# A minibinder for the small subunit of bacterial nitrite reductase

An isoleucine on one strand of the target, the small subunit of a bacterial NADH-dependent nitrite reductase, gave this site its character. With a nearby alanine and proline it formed a hydrophobic patch bordered by charged side chains, and an 88-residue minibinder was modelled against it.

Target sequence: MSNWTRICDYEAMLPERGVCALVGGEQVAVFRTHDGTLHALGNRDPFSGAYVLSRGIVGTRKGEPTVASPLHKQVFSLVSGRCLDEEAVSVPVYPVRVADGAVEVGA

Starting binder: MSEIENKKWYFIVTKLLSEEFKYRKHLIFAFRDKKKYEKFLKQQKKKAGKKYKVIFSEKLITLEELLKKAPKGVDPEDFIDMDDIEIN

Modelled complex:
Amino acid sequence: MSNWTRICDYEAMLPERGVCALVGGEQVAVFRTHDGTLHALGNRDPFSGAYVLSRGIVGTRKGEPTVASPLHKQVFSLVSGRCLDEEAVSVPVYPVRVADGAVEVGA
Amino acid sequence: MSEIENKKWYFIVTKLLSEEFKYRKHLIFAFRDKKKYEKFLKQQKKKAGKKYKVIFSEKLITLEELLKKAPKGVDPEDFIDMDDIEIN
């Protein structure tokens, strides 16, 4: 069972945008897609080493929700955390939910 | 207004060209260091192609000035302070 960290109100999340939160000492990027679904990934871009994925560009590839790193434009699945442009590269995926109108991330 | 809007920056704006990015198409890279700006601009122009391109760059302007000069659709929420980012 994961420990849940409250991040913000759900209605404060902008569609197609991410926020960064500290969850158990780790930077986690949380995104709201256009359809209102939430996803959480590690914030570190493995190609640059920079903690920037929360500032990335949400998109879609073949129906799968994605985020592209702002620096190197590599695309990661918001579902699996896998880089869709480079095999064997991924970022961690975190559980995320809405509880009592708040966004919570599990660790 | 925030201090970010009143500071003068070296700016690079890129446009993402892939159809996979339906709702957000621009990034604003902001630098205080001229050498970091020049290096990044060269990198972005060399890597530019089918996925993205540099559409605007300007030295020592405010964010307000950038938003007036840049093509429509550039959103100040896409601002990235590059001096706060360490890149390997």
């Amino acid at each position: 069972m994961s420990n849940w960290t409250r991040i913000c109100d759900y209605e404060a999340m902008l569609p197609e945008r991410g926020v960064c939160a500290l969850v158990g000492g780790e930077q986690v990027a949380v995104f709201r897609t256009h359809d209102g679904t939430l996803h959480a990934l590690g914030n570190r871009d493995p190609f640059s080493g920079a903690y920037v994925l929360s500032r990335g560009i949400v998109g879609t590839r073949k129906g799968e929700p994605t985020v592209a790193s702002p620096l190197h434009k590599q695309v990661f699945s918001l579902v699996s955390g896998r880089c869709l442009d480079e095999e064997a590269v991924s970022v961690p995926v975190y559980p995320v939910r809405v509880a009592d109108g708040a966004v919570e991330v599990g660790a | 207004m925030s201090e970010i809007e009143n500071k003068k920056w070296y700016f690079i704006v890129t446009k993402l060209l892939s159809e996979e990015f339906k709702y957000r198409k621009h990034l604003i890279f902001a630098f205080r260091d001229k050498k970091k700006y020049e290096k990044f601009l060269k990198q972005q122009k060399k890597k530019a192609g089918k996925k993205y391109k540099v559409i605007f760059s300007e030295k020592l302007i405010t964010l307000e000035e950038l938003l007036k000069k840049a093509p429509k659709g550039v959103d100040p929420e896409d601002f990235i302070d590059m001096d706060d980012i360490e890149i390997n």

All structures and effects on binding described here were computed, and none was measured.

At the start, binder Leu16, Phe21 and Leu27 gathered around that isoleucine, target Ile57, while binder Leu27, Phe29 and Ile80 covered target Pro70. Along the border, binder Arg24 lay against target Arg17 and binder Tyr52 against target Lys73. Every edit was made to the binder, always on the best design so far.

## The Ile57 patch and its charged border

The first design changed Arg24 to Trp and Glu86 to Tyr, and gave a large predicted loss. Both were loop positions. Arg24 had touched target Arg17 despite their shared positive charge, whereas Glu86 had no regular partner. Removing a repulsion might have seemed helpful, but the edited binder could not be placed reliably on the target, leaving no new contacts to interpret.

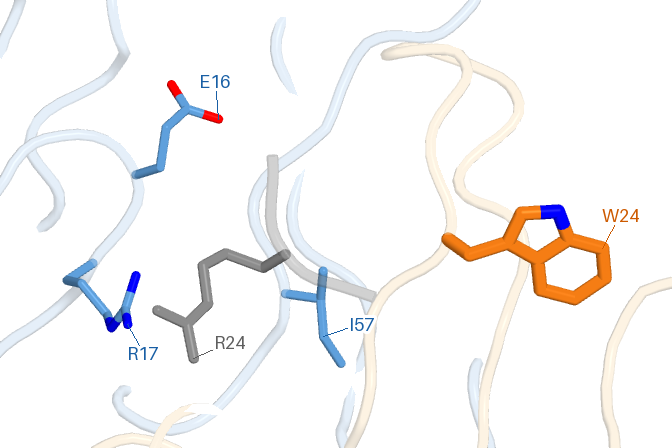
Binder Arg24 to Trp near target Glu16, Arg17 and Ile57, with the old side chain gray, the new one orange and target residues blue. In every panel, a dashed line is a polar contact in that particular model; the text counts only contacts that most of the models share.

With Leu16 to Tyr and Tyr52 to Glu, predicted binding was much weaker. Leu16, on the first strand, had rested on target Ile57, and Tyr52, on the third, on target Lys73. A glutamate could in principle pair with that lysine, but it offers little surface to the lysine's hydrocarbon stem. No convincing complex emerged, and either edit could have been responsible.

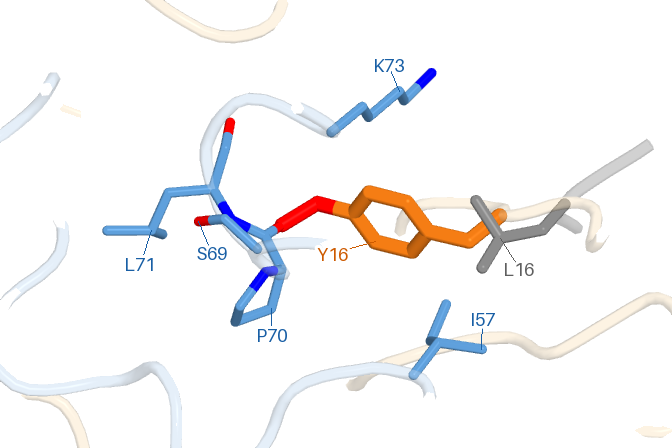
Binder Leu16 to Tyr among target Ile57, Pro70, Leu71 and Lys73.

Arg24 to Asn together with Leu27 to Glu was computed to be highly unfavorable. From the second strand, Leu27 had covered target Ile57 and Pro70, where a carboxylate would probably shed water without finding a compensating charge. That could explain why the binder found no clear position, although it had also given up the arginine beside target Arg17.

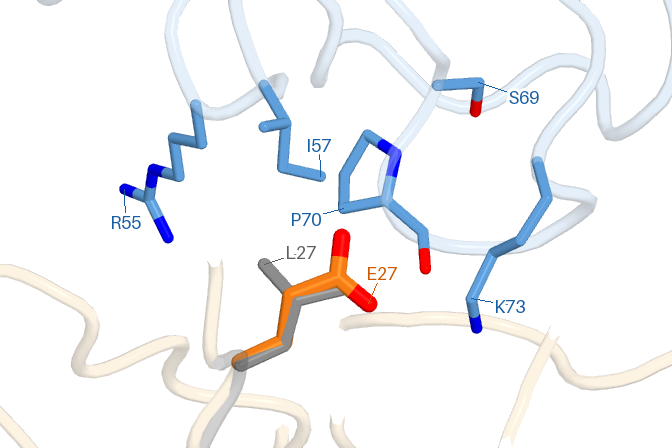
Binder Leu27 to Glu beside target Arg55, Ile57 and Pro70.

Changing Phe21 to Leu and Asp78 to Asn was predicted to diminish binding sharply. The ring of Phe21 had reached from a loop onto target Ile57 and Ala68, while Asp78 only grazed target Arg17. Leucine may have been too small for the ring's place, or the negative charge may have mattered. The modelled complex was too uncertain to distinguish these explanations.

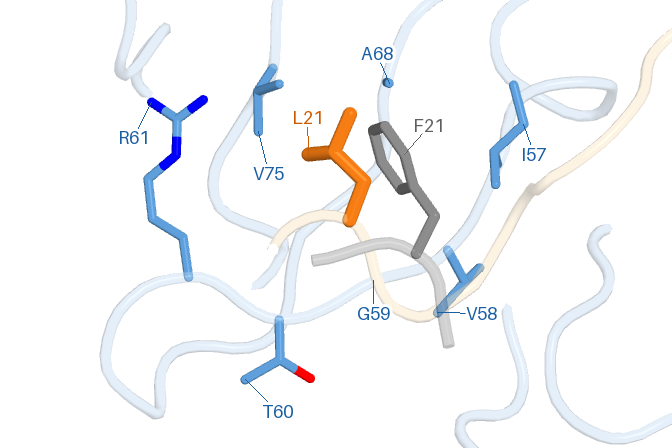
Binder Phe21 to Leu with target Ile57, Gly59 and Ala68.

Another design paired Arg24 to Asp with Ile87 to Phe, and the predicted loss was large. Aspartate would have complemented the charge of target Arg17, and Ile87, near the C terminus, had no lasting contact to lose. Yet the binder no longer docked reliably, which suggested that the reach of Arg24 might count for more than matching charges.

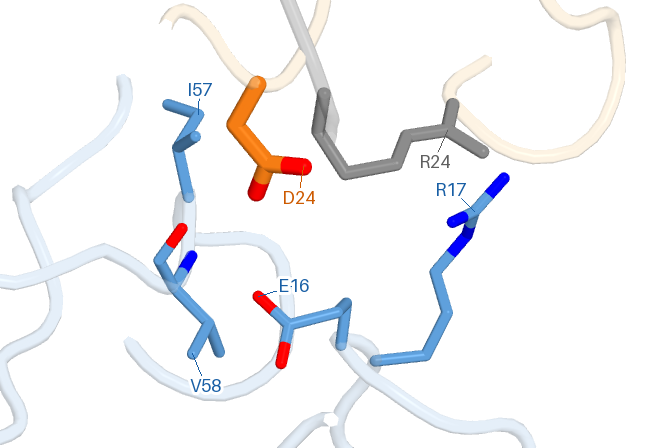
Binder Arg24 to Asp near target Glu16, Arg17 and Ile57.

Predicted binding was also far weaker after Arg24 to Val and Ile85 to Trp. Ile85, in the C-terminal loop, had leaned on target Val52. Tryptophan may have crowded that spot, and valine may have been too short to reach target Arg17, but there was no dependable structure in which to check either idea.

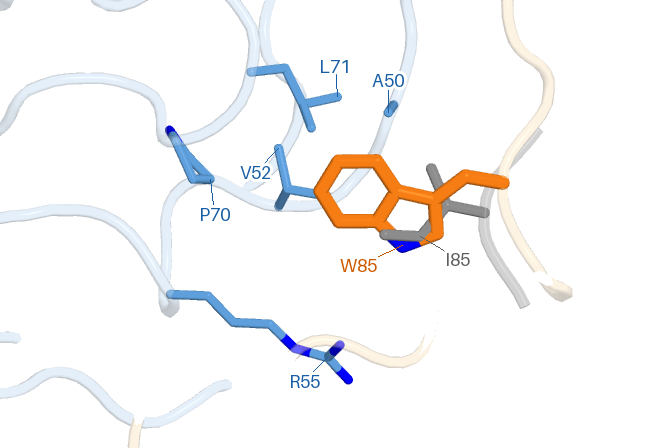
Binder Ile85 to Trp beside target Ala50, Val52 and Leu71.

## Around Pro70, Lys73 and Arg17

Thr14 to Lys with Asn88 to Leu left predicted binding essentially unchanged. Thr14, on the first strand, had made no consistent contact, and the lysine now hydrogen-bonded to the backbone of target Pro70. Asn88 had only brushed target Ser48, whereas the leucine lay against target Tyr51. However, binder Tyr52 came away from target Lys73, perhaps cancelling the benefit. Neither edit was kept.

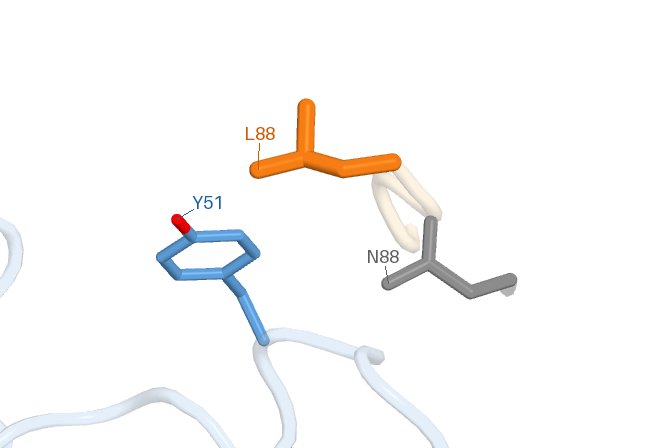
Binder Asn88 to Leu next to target Tyr51.

Tyr52 to Gln, made alone, produced a large predicted loss. Without the ring that had rested on target Lys73, the binder had no well-defined placement. Glutamine can form hydrogen bonds, so the missing feature was probably the broad aromatic face, which suits the methylene chain and charged tip of a lysine.

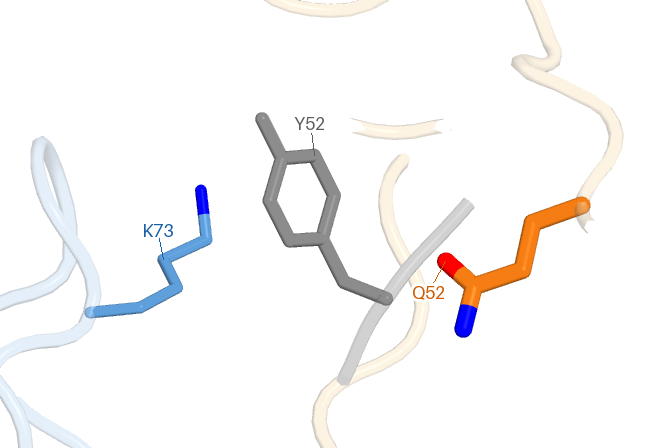
Binder Tyr52 to Gln next to target Lys73.

The combination of Phe21 to Asn and Ile80 to Thr was computed to be strongly unfavorable. Phe21 had covered target Ile57 and Ala68, and Ile80, on the fourth strand, had met target Pro70. Both replacements were smaller and more polar, so poorer cover of the hydrophobic patch was a plausible reason that no credible complex formed.

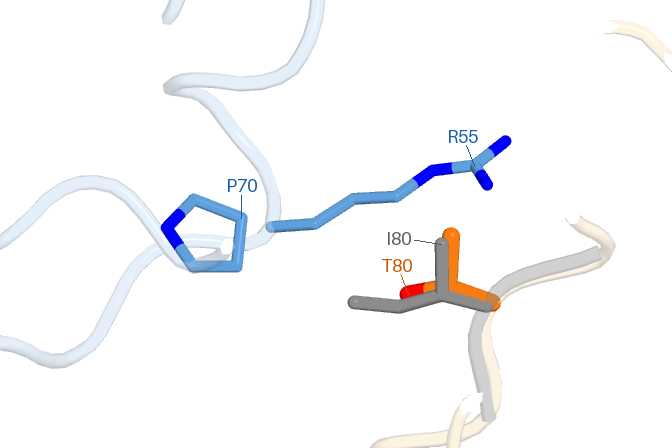
Binder Ile80 to Thr beside target Arg55 and Pro70.

Leu27 to Val with Tyr52 to Glu was predicted to diminish binding greatly. Valine kept the hydrophobic character but shortened the side chain that had spanned target Ile57 and Pro70. The binder's position became uncertain, though this said little about valine, since losing the ring beside target Lys73 had already been costly by itself.

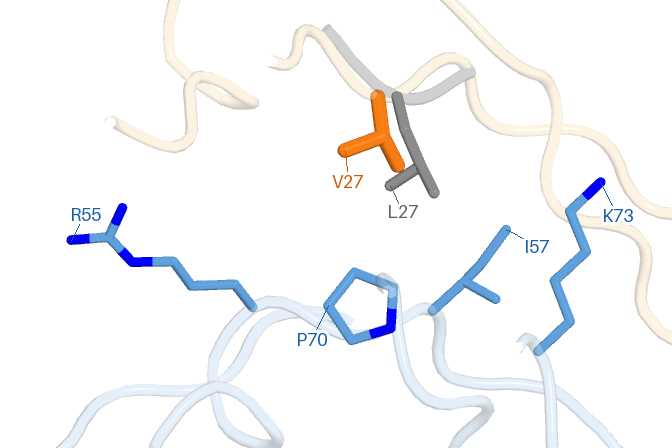
Binder Leu27 to Val among target Arg55, Ile57, Pro70 and Lys73.

Arg24 to Trp was then tried alone, and predicted binding was far weaker. Again the binder lacked a reliable placement, so the first design's result had not required the edit at position 86. Guanidinium groups can lie together despite their charge, and a slender, flexible arginine may have fitted beside target Arg17 where a rigid indole could not. The starting binder remained the best design so far.

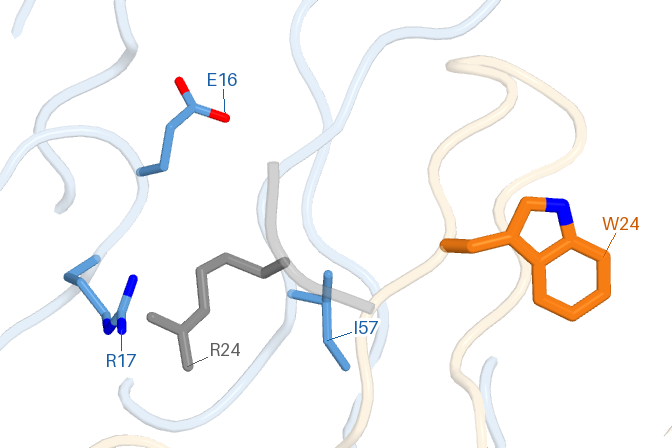
Binder Arg24 to Trp with target Glu16, Arg17 and Ile57.

## The binder's tail and target Tyr51

Lys47 to Leu with Asn88 to Gln brought a predicted gain. Lys47, on the second helix, had only skimmed target His72, and the leucine found no regular partner. Gln88, one methylene longer than the asparagine that had brushed target Ser48, lay against target Tyr51 and hydrogen-bonded to it, while its backbone bonded to that of target Gly49.

Binder Glu86 joined in, hydrogen-bonding to target Gln27, resting on target Tyr51 and pairing with its backbone. A better-seated tail seemed the likely explanation, although the edits were never separated. Both were carried forward.

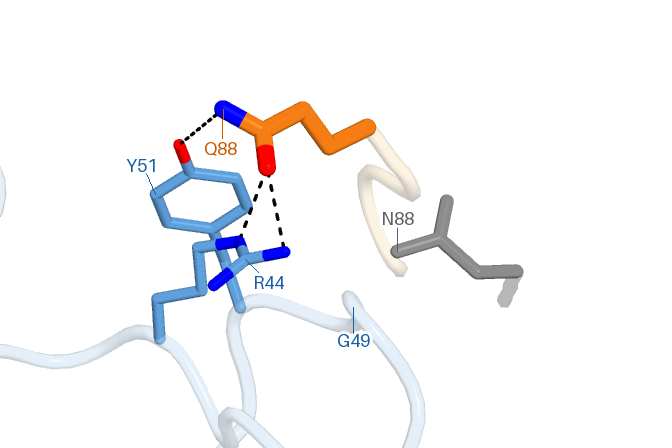
Binder Asn88 to Gln near target Arg44, Gly49 and Tyr51.

## Between target Ile57 and Lys73

On that background, Leu16 to Phe was predicted to boost binding, and this became the best design so far. Leucine had touched target Ile57 alone, whereas the ring also reached target Ala68 and Lys73, presumably filling the space between them more fully.

Elsewhere, binder Glu20 settled against target Arg61, and binder Arg24 moved onto target Glu16, exchanging a hydrogen bond to the backbone of target Arg55 for one to that of Glu16. Binder Glu86 lost its bonds to target Gln27 and Tyr51, so the predicted gain did not depend on keeping them.

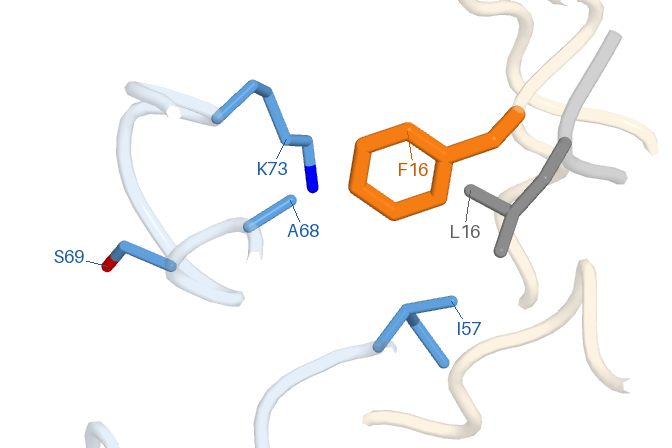
Binder Leu16 to Phe among target Ile57, Ala68 and Lys73.

Phe21 to Asn with Arg24 to Tyr caused a large predicted loss. By this stage Phe21 had covered target Ile57, Gly59 and Ala68. Arg24 had lain across target Glu16, Arg17 and Ile57 while hydrogen-bonding to the backbones of target Glu16 and Gly56. Asparagine offers little hydrophobic surface, and tyrosine cannot reproduce arginine's spread of hydrogen-bond donors, so either could have left the binder without a clear docking position.

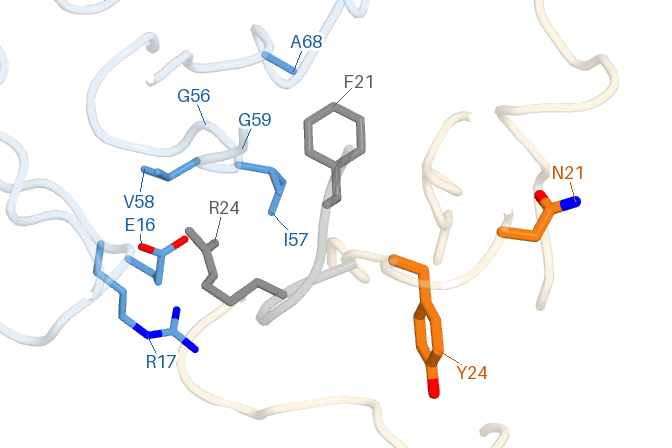
Binder Phe21 to Asn and Arg24 to Tyr with target Glu16, Arg17, Gly56, Ile57 and Ala68.

Phe16 to Met together with Tyr52 to Phe was computed to be favorable, and both edits were kept. Methionine stayed on target Ile57 and Lys73 but let go of target Ala68. Phe52 remained against target Lys73, without the hydrogen bond that tyrosine had by then made to its backbone. Binder Lys51 recovered the salt bridge to target Asp85 seen at the start.

The local contacts did not readily explain the improvement, and neither edit could be credited alone. The result did support the idea that position 52 needed its ring more than its hydroxyl.

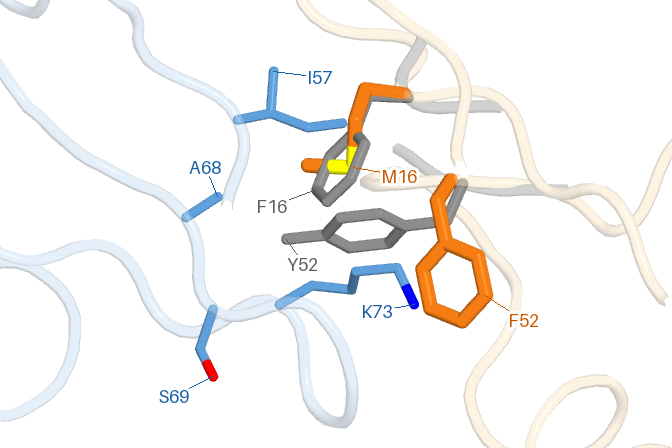
Binder Phe16 to Met and Tyr52 to Phe beside target Ile57, Ala68 and Lys73.

## The loops facing target Glu16 and His34

Tyr23 to Arg with Glu77 to Trp made no appreciable difference to predicted binding. Arginine preserved the tyrosine's contacts with target Glu16 and His34 and added a hydrogen bond to the histidine. Tryptophan stayed on target Leu14 but lost the glutamate's contact and backbone hydrogen bond with target Arg17. The effects may have offset each other, and the edits were not retained.

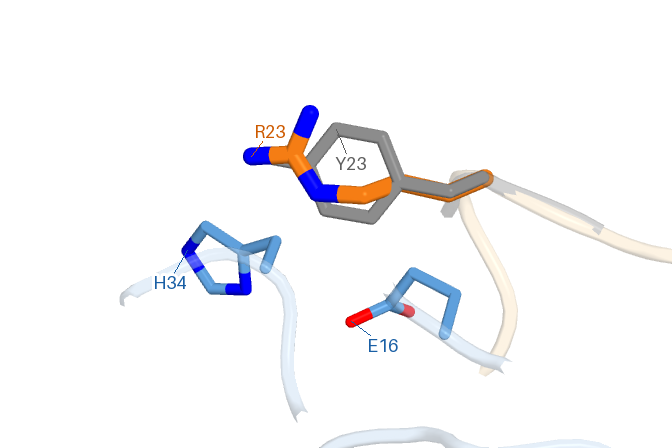
Binder Tyr23 to Arg next to target Glu16 and His34.

After Tyr23 to Val and Lys25 to Met, predicted binding was much weaker. Tyr23 had spanned target Glu16 and His34, while Lys25 made only glancing contact with target Ile57. Valine may have lacked the reach that tyrosine and arginine shared, but the complex was poorly defined and a cost from the methionine could not be excluded.

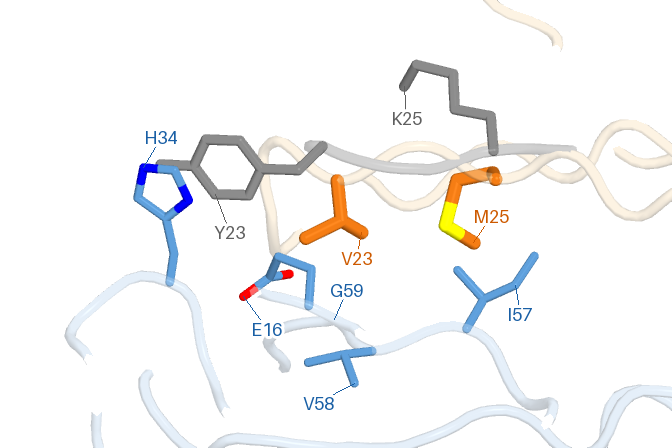
Binder Tyr23 to Val and Lys25 to Met near target Glu16, His34 and Ile57.

## The whole interface

The best design overall carried Leu16 to Met (by way of Phe), Lys47 to Leu, Tyr52 to Phe and Asn88 to Gln. Its predicted binding was far stronger than that of the starting binder, and its interface was modelled with confidence.

Final binder: MSEIENKKWYFIVTKMLSEEFKYRKHLIFAFRDKKKYEKFLKQQKKLAGKKFKVIFSEKLITLEELLKKAPKGVDPEDFIDMDDIEIQ

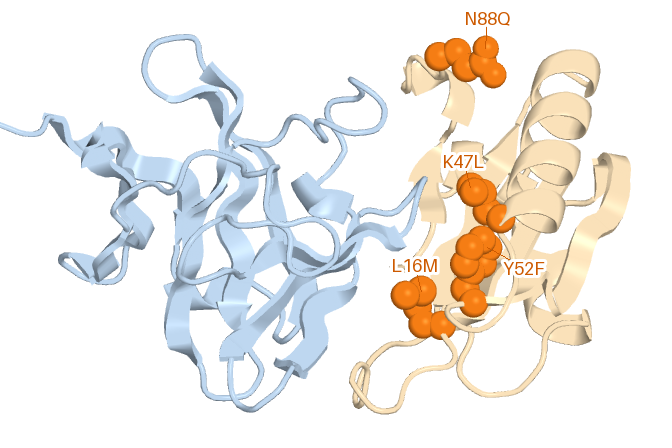
The final complex, with the target pale blue, the binder pale orange and side chains that differ from the start as orange spheres.

The predictions favored hydrophobic cover over target Ile57, Ala68 and Pro70, supplied by binder Phe21, Leu27, Phe29 and Ile80, with Phe or Met at position 16 reaching across to target Lys73. Binder Phe40 and Ile85 extended this cover to target Leu71 and Val52. Beside target Lys73, position 52 did best with an aromatic ring, and its hydroxyl appeared dispensable.

At the border, the predictions favored a long or large side chain at binder position 23 and arginine at 24, which bonded to the target backbone despite the neighboring positive charge. Binder Asp75 and Asp78 paired with target Arg17, binder Glu20 with target Arg61, and binder Lys51 with target Asp85. Leu47 and Gln88 helped as a pair, though neither was among the binder's main final contacts.

The clearest edits to avoid, each tested alone, were Arg24 to Trp and Tyr52 to Gln. Smaller or more polar residues at binder positions 21, 27 and 80, valine at 23 and tryptophan at 85 also accompanied large predicted losses, but always alongside another edit.